Scientist: How does a small helical binder grip a sheet that mixes greasy patches with charged side chains? The target is a MORN variant repeat-containing protein from Dokdonia.

Target sequence: MKLRSIILFLLIVGYQNVFSQDTLSVKEIYFDNNLAYQDYNDELFTGVAQKLRKNGNGHIVAEEIYKNGVLLEWKLFYNKSHRRLAENVFYYKKYPLAPKERIRYTTNEDGKFTERTYYDTNFKKTLVTRHKDTTLIYKCPYKDGKKDGEEFCINDNGNPTITKFINGKKNN

Starting binder, 71 residues: MAEETDIREVQRIFMDIYLDLLDSFPVDIDDDDASPSDAEELEELSEMFFERFFEIAKELVKRERERRERR

In silico complex, binder last:
Amino acid sequence: MKLRSIILFLLIVGYQNVFSQDTLSVKEIYFDNNLAYQDYNDELFTGVAQKLRKNGNGHIVAEEIYKNGVLLEWKLFYNKSHRRLAENVFYYKKYPLAPKERIRYTTNEDGKFTERTYYDTNFKKTLVTRHKDTTLIYKCPYKDGKKDGEEFCINDNGNPTITKFINGKKNN
Amino acid sequence: MAEETDIREVQRIFMDIYLDLLDSFPVDIDDDDASPSDAEELEELSEMFFERFFEIAKELVKRERERRERR
């Protein structure tokens, strides 16, 4: 990589960092008509609103990500020692409060686990998946908020199992 | 004015209650090495709160849609 390319890259990264400093406390924004505004100037908020843990010495427990006053993403962090992402919720832009995807991250002695729950615009589950590291270990479709279709699971022996559901009821 | 709580305010109140509950959890969830049973309890708690929040949110969204349709 040429020196000019490195310098340009560093300038671009530095420039973006300056613009990414739109970070406020959750107490510095207010809501009107389902939109978030900056309390200081009454303008629509674009940026990150942070919530500190009550008992933590400035540790961030949650973040809300906004664009033009619309909540797009909510983050929950594991506690103070690592600021590791515990949960992530992505929202539909046009449907207030409606989650599109909810992701939970857990780690234990067996590995890193990721659970994704997908929703329609009416707050009903449509799909749940679980991964151990990058390997799918669970998948279940939903219709009208009830299990419907094939529930895939890796059993304790490491073998795939399929359970069929119709309108929330097993139909083996 | 006094009775129309913005649905974002309700979302924040719910998330604050959730975070307060996590703070009161008897096992320190700060620990990356939390036991598998503690992690399962946290997942169940999280699922319960989000499901409850979704029921409230559905009602609020319904009221908001009805309010806008009167125009």
């Amino acid at each position: 990589m040429k020196l000019r390319s490195i310098i340009l890259f560093l300038l671009i990264v530095g420039y973006q960092n300056v613009f990414s400093q739109d970070t406020l406390s959750v107490k510095e924004i207010y809501f009107d008509n389902n939109l978030a505004y900056q309390d200081y100037n009454d303008e629509l908020f674009t940026g990150v609103a942070q919530k500190l843990r009550k008992n933590g010495n400035g540790h961030i427990v949650a973040e809300e990500i906004y664009k033009n006053g619309v909540l797009l993403e909510w983050k929950l962090f594991y506690n103070k020692s690592h600021r590791r992402l515990a949960e992530n919720v992505f929202y539909y832009k046009k449907y207030p409060l409606a989650p599109k995807e909810r992701i939970r991250y857990t780690t234990n002695e067996d590995g890193k686990f990721t659970e994704r729950t997908y929703y329609d615009t009416n707050f009903k589950k449509t799909l749940v998946t679980r991964h151990k590291d990058t390997t799918l270990i669970y998948k279940c479709p939903y219709k009208d908020g009830k299990k419907d279709g094939e529930e895939f699971c890796i059993n304790d022996n490491g073998n795939p199992t399929i359970t069929k559901f119709i309108n929330g009821k097993k139909n083996n | 004015m006094a009775e129309e709580t913005d649905i974002r305010e309700v979302q924040r109140i719910f998330m604050d209650i959730y975070l307060d509950l996590l703070d009161s959890f008897p096992v320190d969830i700060d620990d990356d090495d939390a036991s598998p049973s503690d992690a399962e309890e946290l997942e169940e708690l999280s699922e319960m709160f989000f499901e409850r929040f979704f029921e409230i949110a559905k009602e609020l969204v319904k009221r908001e849609r009805e309010r806008r349709e009167r125009r």

Colleague: It has to cover the nonpolar patches while finding partners for the polar groups it buries. Every structure and outcome here is a computed prediction, and nothing is measured.

Scientist: Each variant is compared with the baseline, the best binder so far. What about aspartate 16 to tyrosine with phenylalanine 54 to tyrosine?

Colleague: Asp16 forms a salt bridge with target Lys51, and Phe54 rests against target Pro99, Tyr119 and Phe123. The pair is expected to hurt. No reliable binding arrangement emerges, and either the missing charge or the added hydroxyl could be responsible.

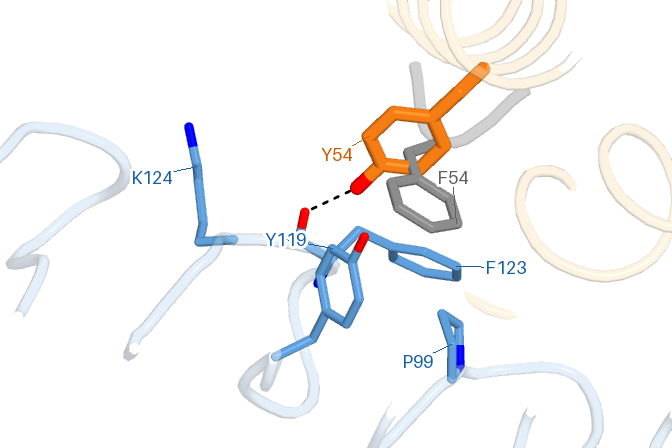
Phenylalanine 54 to tyrosine near Pro99, Tyr119 and Phe123, with the old side chain gray, the new one orange and target residues blue. Each close-up shows one of several predicted models, with close polar atoms joined by dashes; some don't hold up in repeat predictions, and the text doesn't count them.

Scientist: And serine 46 to alanine?

Colleague: Ser46 hydrogen-bonds to target Arg102. This is a predicted loss. The binder's placement becomes uncertain, plausibly because alanine has no hydroxyl to offer the arginine.

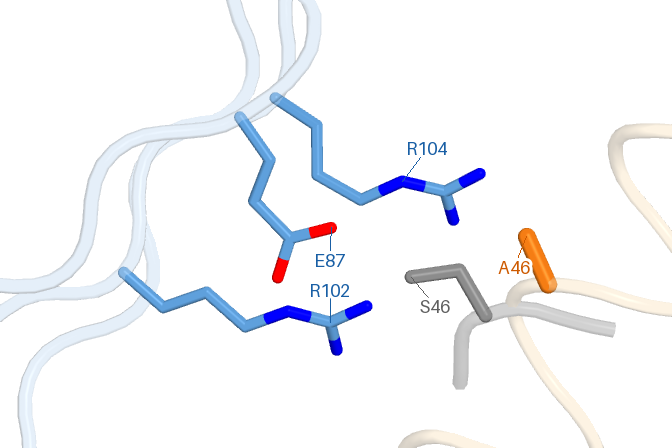
Serine 46 to alanine near target Glu87, Arg102 and Arg104.

Scientist: Glutamine 11 to methionine?

Colleague: Gln11 hydrogen-bonds to target Tyr91 and touches target Leu97. Predicted binding is reduced, with no dependable model of the complex. Methionine is similar in length, so the polar amide may be what matters.

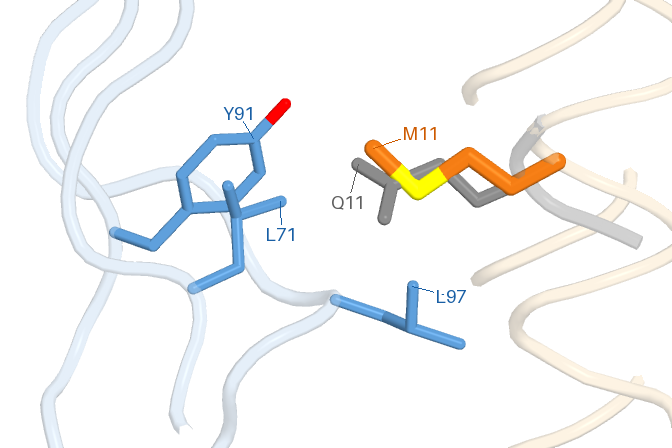
Glutamine 11 to methionine near target Leu71, Tyr91 and Leu97.

Scientist: What does glutamate 51 to aspartate do?

Colleague: Glu51 has no lasting target contact. Predicted binding is essentially unchanged. Asp51 pairs with target Arg102, but binder Asp6 loses backbone hydrogen bonds to target Asn33 and Asn34, perhaps cancelling the benefit. The baseline stays.

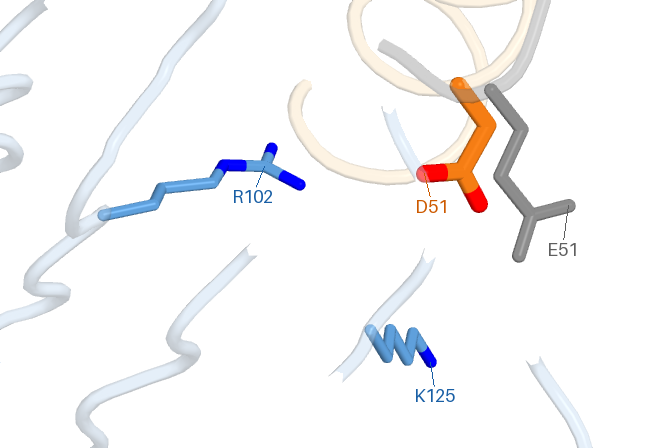
Glutamate 51 to aspartate near target Arg102 and Lys125.

Scientist: And the same shortening at another position, glutamate 47 to aspartate?

Colleague: Glu47 forms salt bridges with target Arg102, Arg104 and Lys125. This is a large predicted gain and becomes the baseline. Asp47 keeps both arginines, gives up the lysine and sits near the like-charged target Glu115. Elsewhere, binder Asp30 gains a hydrogen bond to the backbone of target Asn79. The shorter acid may seat the helix better, though the contacts don't explain so large an effect.

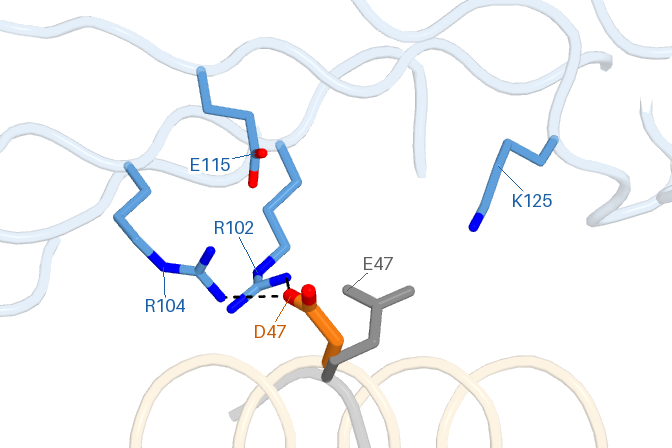
Glutamate 47 to aspartate near target Arg102, Arg104, Glu115 and Lys125.

Scientist: How about arginine 12 to histidine with serine 35 to threonine?

Colleague: Arg12 pairs with target Glu64, hydrogen-bonds to the backbone of target Val26 and lies against Ile29 and Phe31 there. Ser35 has no regular partner. The variant is inferior by the score. The binder shifts, His12 keeps Val26 contact but only hydrogen-bonds to Glu64, and Thr35 grazes a target loop. Losing arginine's charge and reach may contribute.

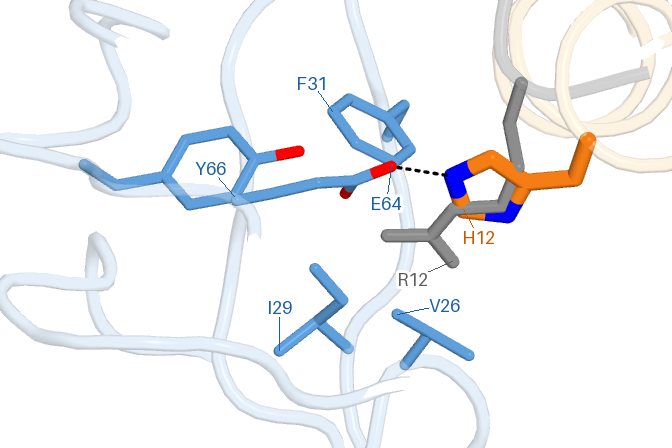
Arginine 12 to histidine near target Val26, Ile29, Phe31 and Glu64.

Scientist: Phenylalanine 50 to leucine?

Colleague: Phe50 sits against target Val89 and Arg102. The change is predicted to destabilize the complex severely, leaving no trustworthy placement. A flat aromatic ring can cover valine and lie along arginine in a way leucine probably cannot.

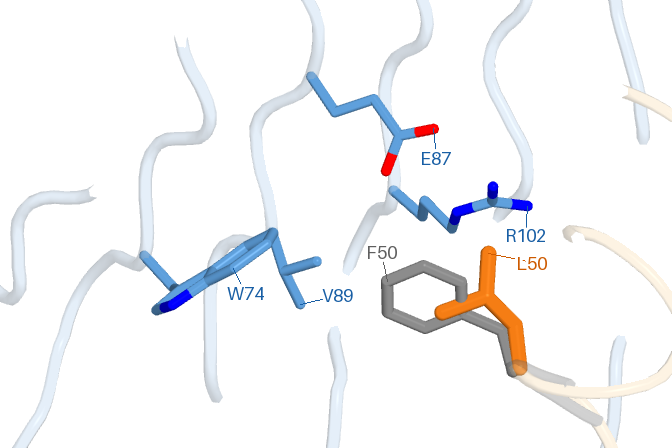
Phenylalanine 50 to leucine, overlaid on the earlier design's pose, near target Trp74, Val89 and Arg102.

Scientist: What about valine 27 to glycine?

Colleague: Val27 lies in the binder's loop without a consistent target contact. The change is expected to hurt. Glycine finds no partner either, so added loop flexibility is a possible cause.

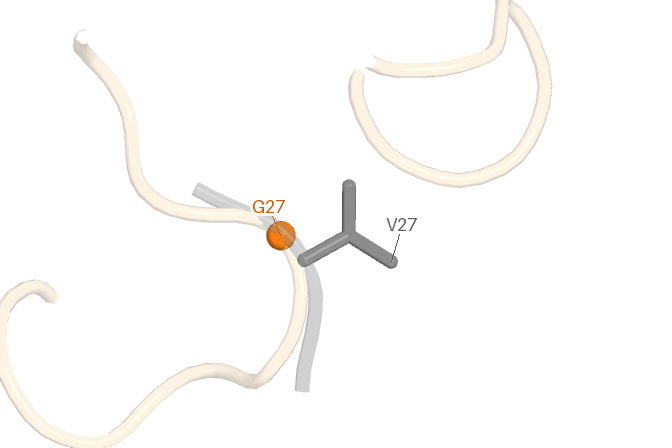
Valine 27 to glycine, with no target residue close enough to draw.

Scientist: Lysine 58 to arginine?

Colleague: Lys58 leans on target Phe123, near the like-charged target Lys124. Predicted binding is reduced. Arg58 adds contact with target Asn122 and a hydrogen bond to the Phe123 backbone, but binder Val61 leaves target Pro96 and Leu97. The bulkier group may trade away useful packing.

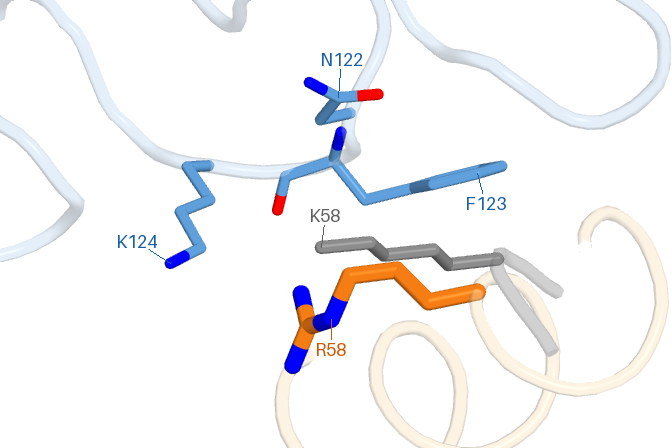
Lysine 58 to arginine near target Asn122, Phe123 and Lys124.

Scientist: Take arginine 8 to alanine with aspartate 31 to proline.

Colleague: Arg8 touches target Phe31, Asn34 and Leu97 and hydrogen-bonds to the Asn34 backbone, while Asp31 pairs with target Lys80. The result is a large predicted loss, without a credible docked structure. Both side chains' interactions are at stake, and proline may also distort the loop.

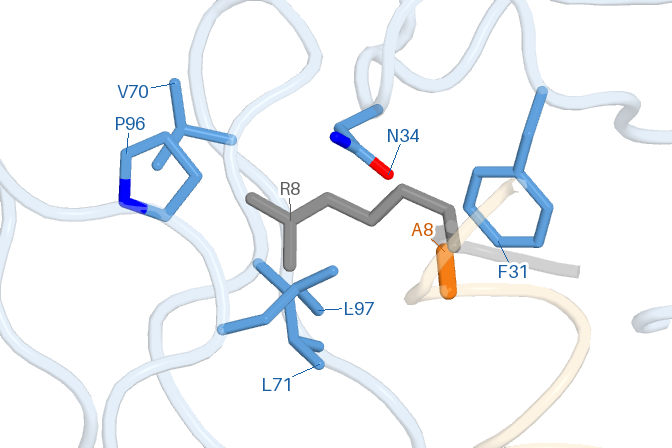
Arginine 8 to alanine near target Phe31, Asn34 and Leu97.

Scientist: And arginine 12 to histidine with aspartate 23 to glutamate?

Colleague: Arg12 has its salt bridge to target Glu64, while Asp23 only brushes target Arg53 and Asn79. This variant is inferior by the score. Glu23 settles against Arg53, and His12 again replaces the salt bridge with a hydrogen bond. Both histidine variants suggest arginine fits better, though neither isolates it.

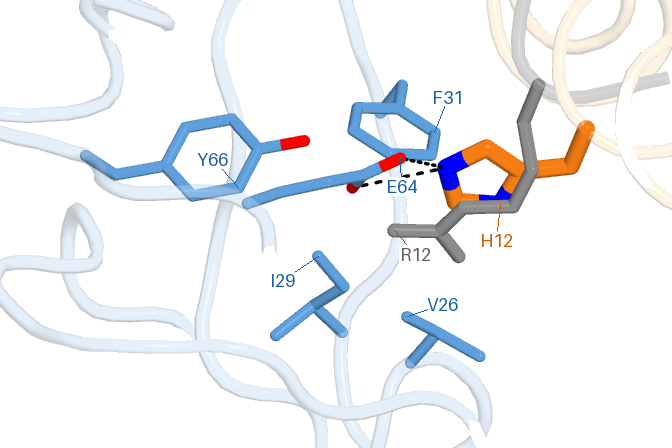
Arginine 12 to histidine near target Val26, Phe31 and Glu64.

Scientist: Aspartate 16 to asparagine with serine 35 to threonine?

Colleague: Asp16 pairs with target Lys51, and Ser35 lacks a stable partner. Together they are expected to hurt. Asn16 hardly reaches the lysine, and Thr35 makes no lasting contact. The lost charge pair is a likely cause, though threonine may contribute.

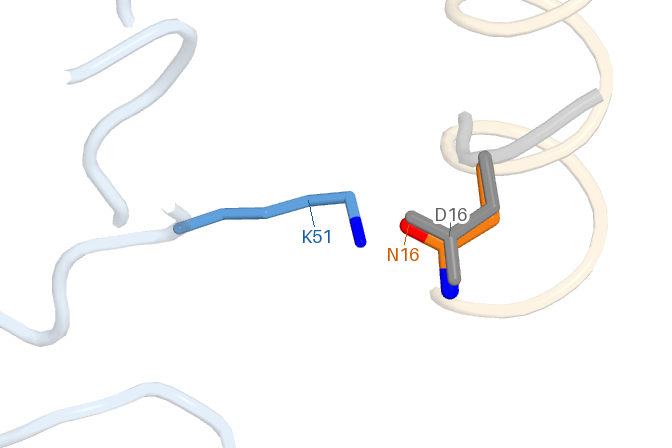
Aspartate 16 to asparagine near target Lys51.

Scientist: What happens with serine 46 to aspartate?

Colleague: In this baseline, Ser46 hydrogen-bonds to target Arg102 and Arg104. Predicted binding is sharply reduced, and the binder has no well-defined position. An acid looks attractive beside arginines, but it may crowd the site or repel binder Asp47. With the alanine result, this suggests a need for something small, neutral and polar.

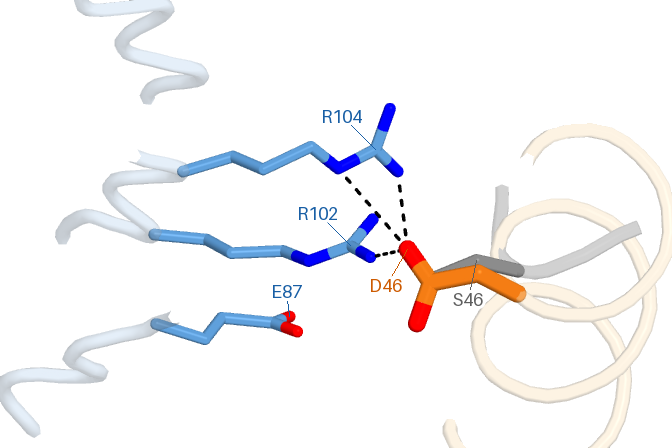
Serine 46 to aspartate near target Glu87, Arg102 and Arg104.

Scientist: Tyrosine 18 to phenylalanine with phenylalanine 50 to histidine?

Colleague: Tyr18 touches target Trp74 and hydrogen-bonds to target Glu87, while Phe50 covers target Val89 and Arg102. The pair is predicted to destabilize the complex greatly. No convincing arrangement remains. Removing the hydroxyl and making the ring at 50 smaller and more polar could both be costly.

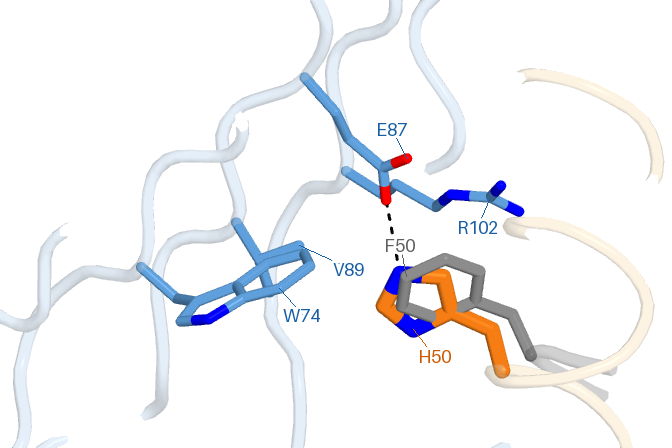
Phenylalanine 50 to histidine near target Trp74, Glu87, Val89 and Arg102.

Scientist: What about arginine 8 to alanine alone?

Colleague: Arg8 spans target Phe31, Asn34 and Leu97. This is a predicted loss. Ala8 still touches the first two but loses Leu97 and the hydrogen bond to the Asn34 backbone, so reach probably matters. The loss is milder than with Pro31, suggesting that proline adds its own cost.

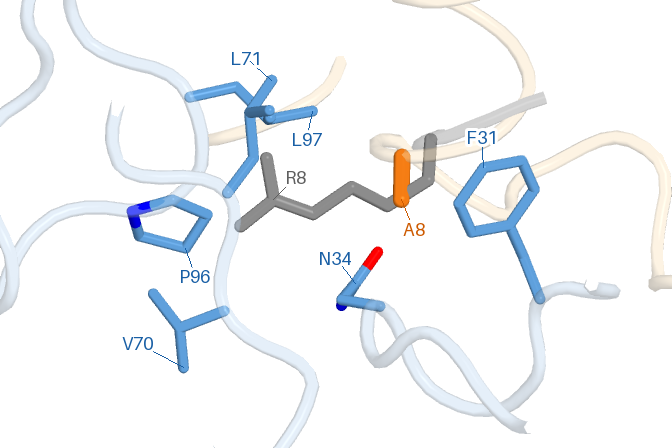
Arginine 8 to alanine near target Phe31, Asn34 and Leu97.

Scientist: Glutamate 43 to lysine with alanine 57 to isoleucine?

Colleague: Glu43 lies against target Arg104, and Ala57 touches target Leu97 and Phe123. Predicted binding is improved, and both changes enter the baseline. Lys43 forms a salt bridge with target Glu115, despite the nearby positive Arg104 and Arg130. Ile57 touches only Phe123. The new charge pair or the larger nonpolar surface could help, but their effects can't be separated.

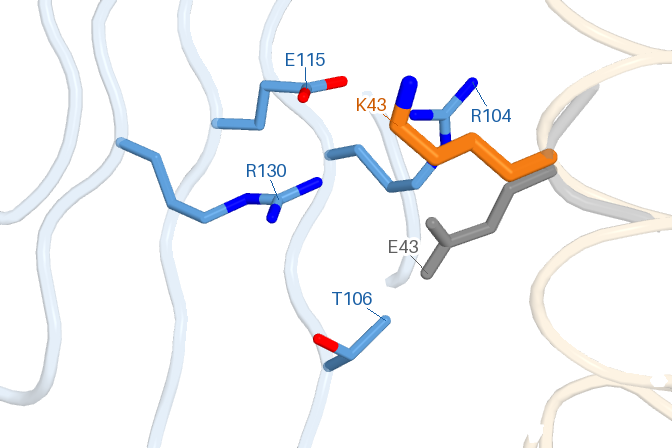
Glutamate 43 to lysine near target Arg104, Glu115 and Arg130.

Scientist: Proline 36 to lysine?

Colleague: Pro36, early in the binder's second helix, has no persistent target contact. Predicted binding is about the same, so proline stays. Lys36 pairs with target Asp110, while binder Asp47 loses its bridge to target Arg104, possibly an even trade.

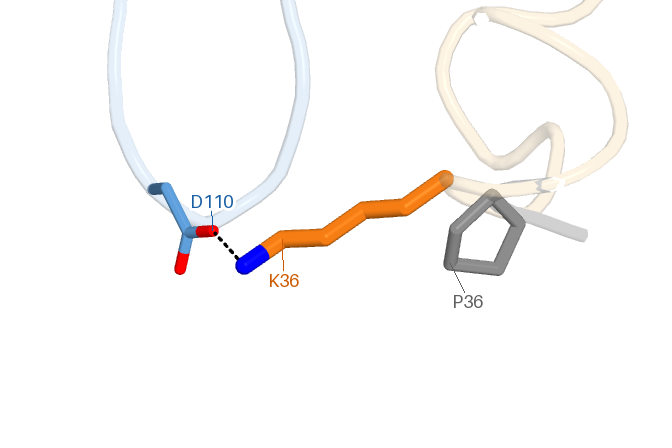
Proline 36 to lysine near target Asp110.

Scientist: And arginine 8 to alanine with aspartate 23 to glutamate?

Colleague: Arg8 now pairs with target Glu64, hydrogen-bonds to target Tyr66 and touches its Phe31, Asn34, Leu71 and Leu97. Asp23 skims target Arg53 and Asn79. The combination is expected to hurt. Ala8 retains only Phe31 and Asn34, and Glu23 makes just glancing contacts. Losing arginine is the likelier cause, given the result for alanine alone.

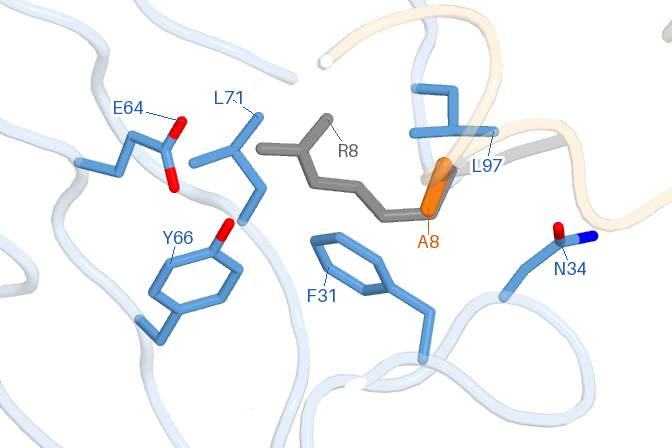
Arginine 8 to alanine near target Phe31, Asn34, Glu64 and Tyr66.

Scientist: Which design comes out best, and what does this target want?

Colleague: The best carries glutamate 47 to aspartate, glutamate 43 to lysine and alanine 57 to isoleucine. It is far superior to the start by the score, with a confidently predicted interface.

Final binder: MAEETDIREVQRIFMDIYLDLLDSFPVDIDDDDASPSDAEELKELSDMFFERFFEIIKELVKRERERRERR

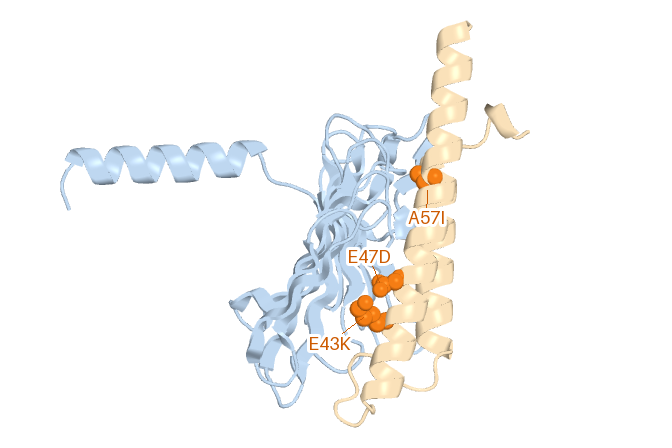
The final complex, with the target pale blue, the binder pale orange and side chains that differ from the start as orange spheres.

Colleague: At the target's Arg102 and Arg104, the predictions favor a short acid at binder position 47, a small hydroxyl at 46 and phenylalanine at 50. On the binder's first helix, they favor a long arginine at 8 and a polar glutamine at 11. Evidence from paired changes also supports Arg12 facing target Glu64, Asp16 facing target Lys51, and Lys43 together with Ile57. Binder Tyr18 and Phe54 supply further aromatic contact in the model.

The predictions argue against alanine or aspartate at 46, leucine at 50, arginine at 58, and glycine at 27 or proline at 31 in the loop. An extra salt bridge need not improve predicted binding when existing contacts are lost along the way.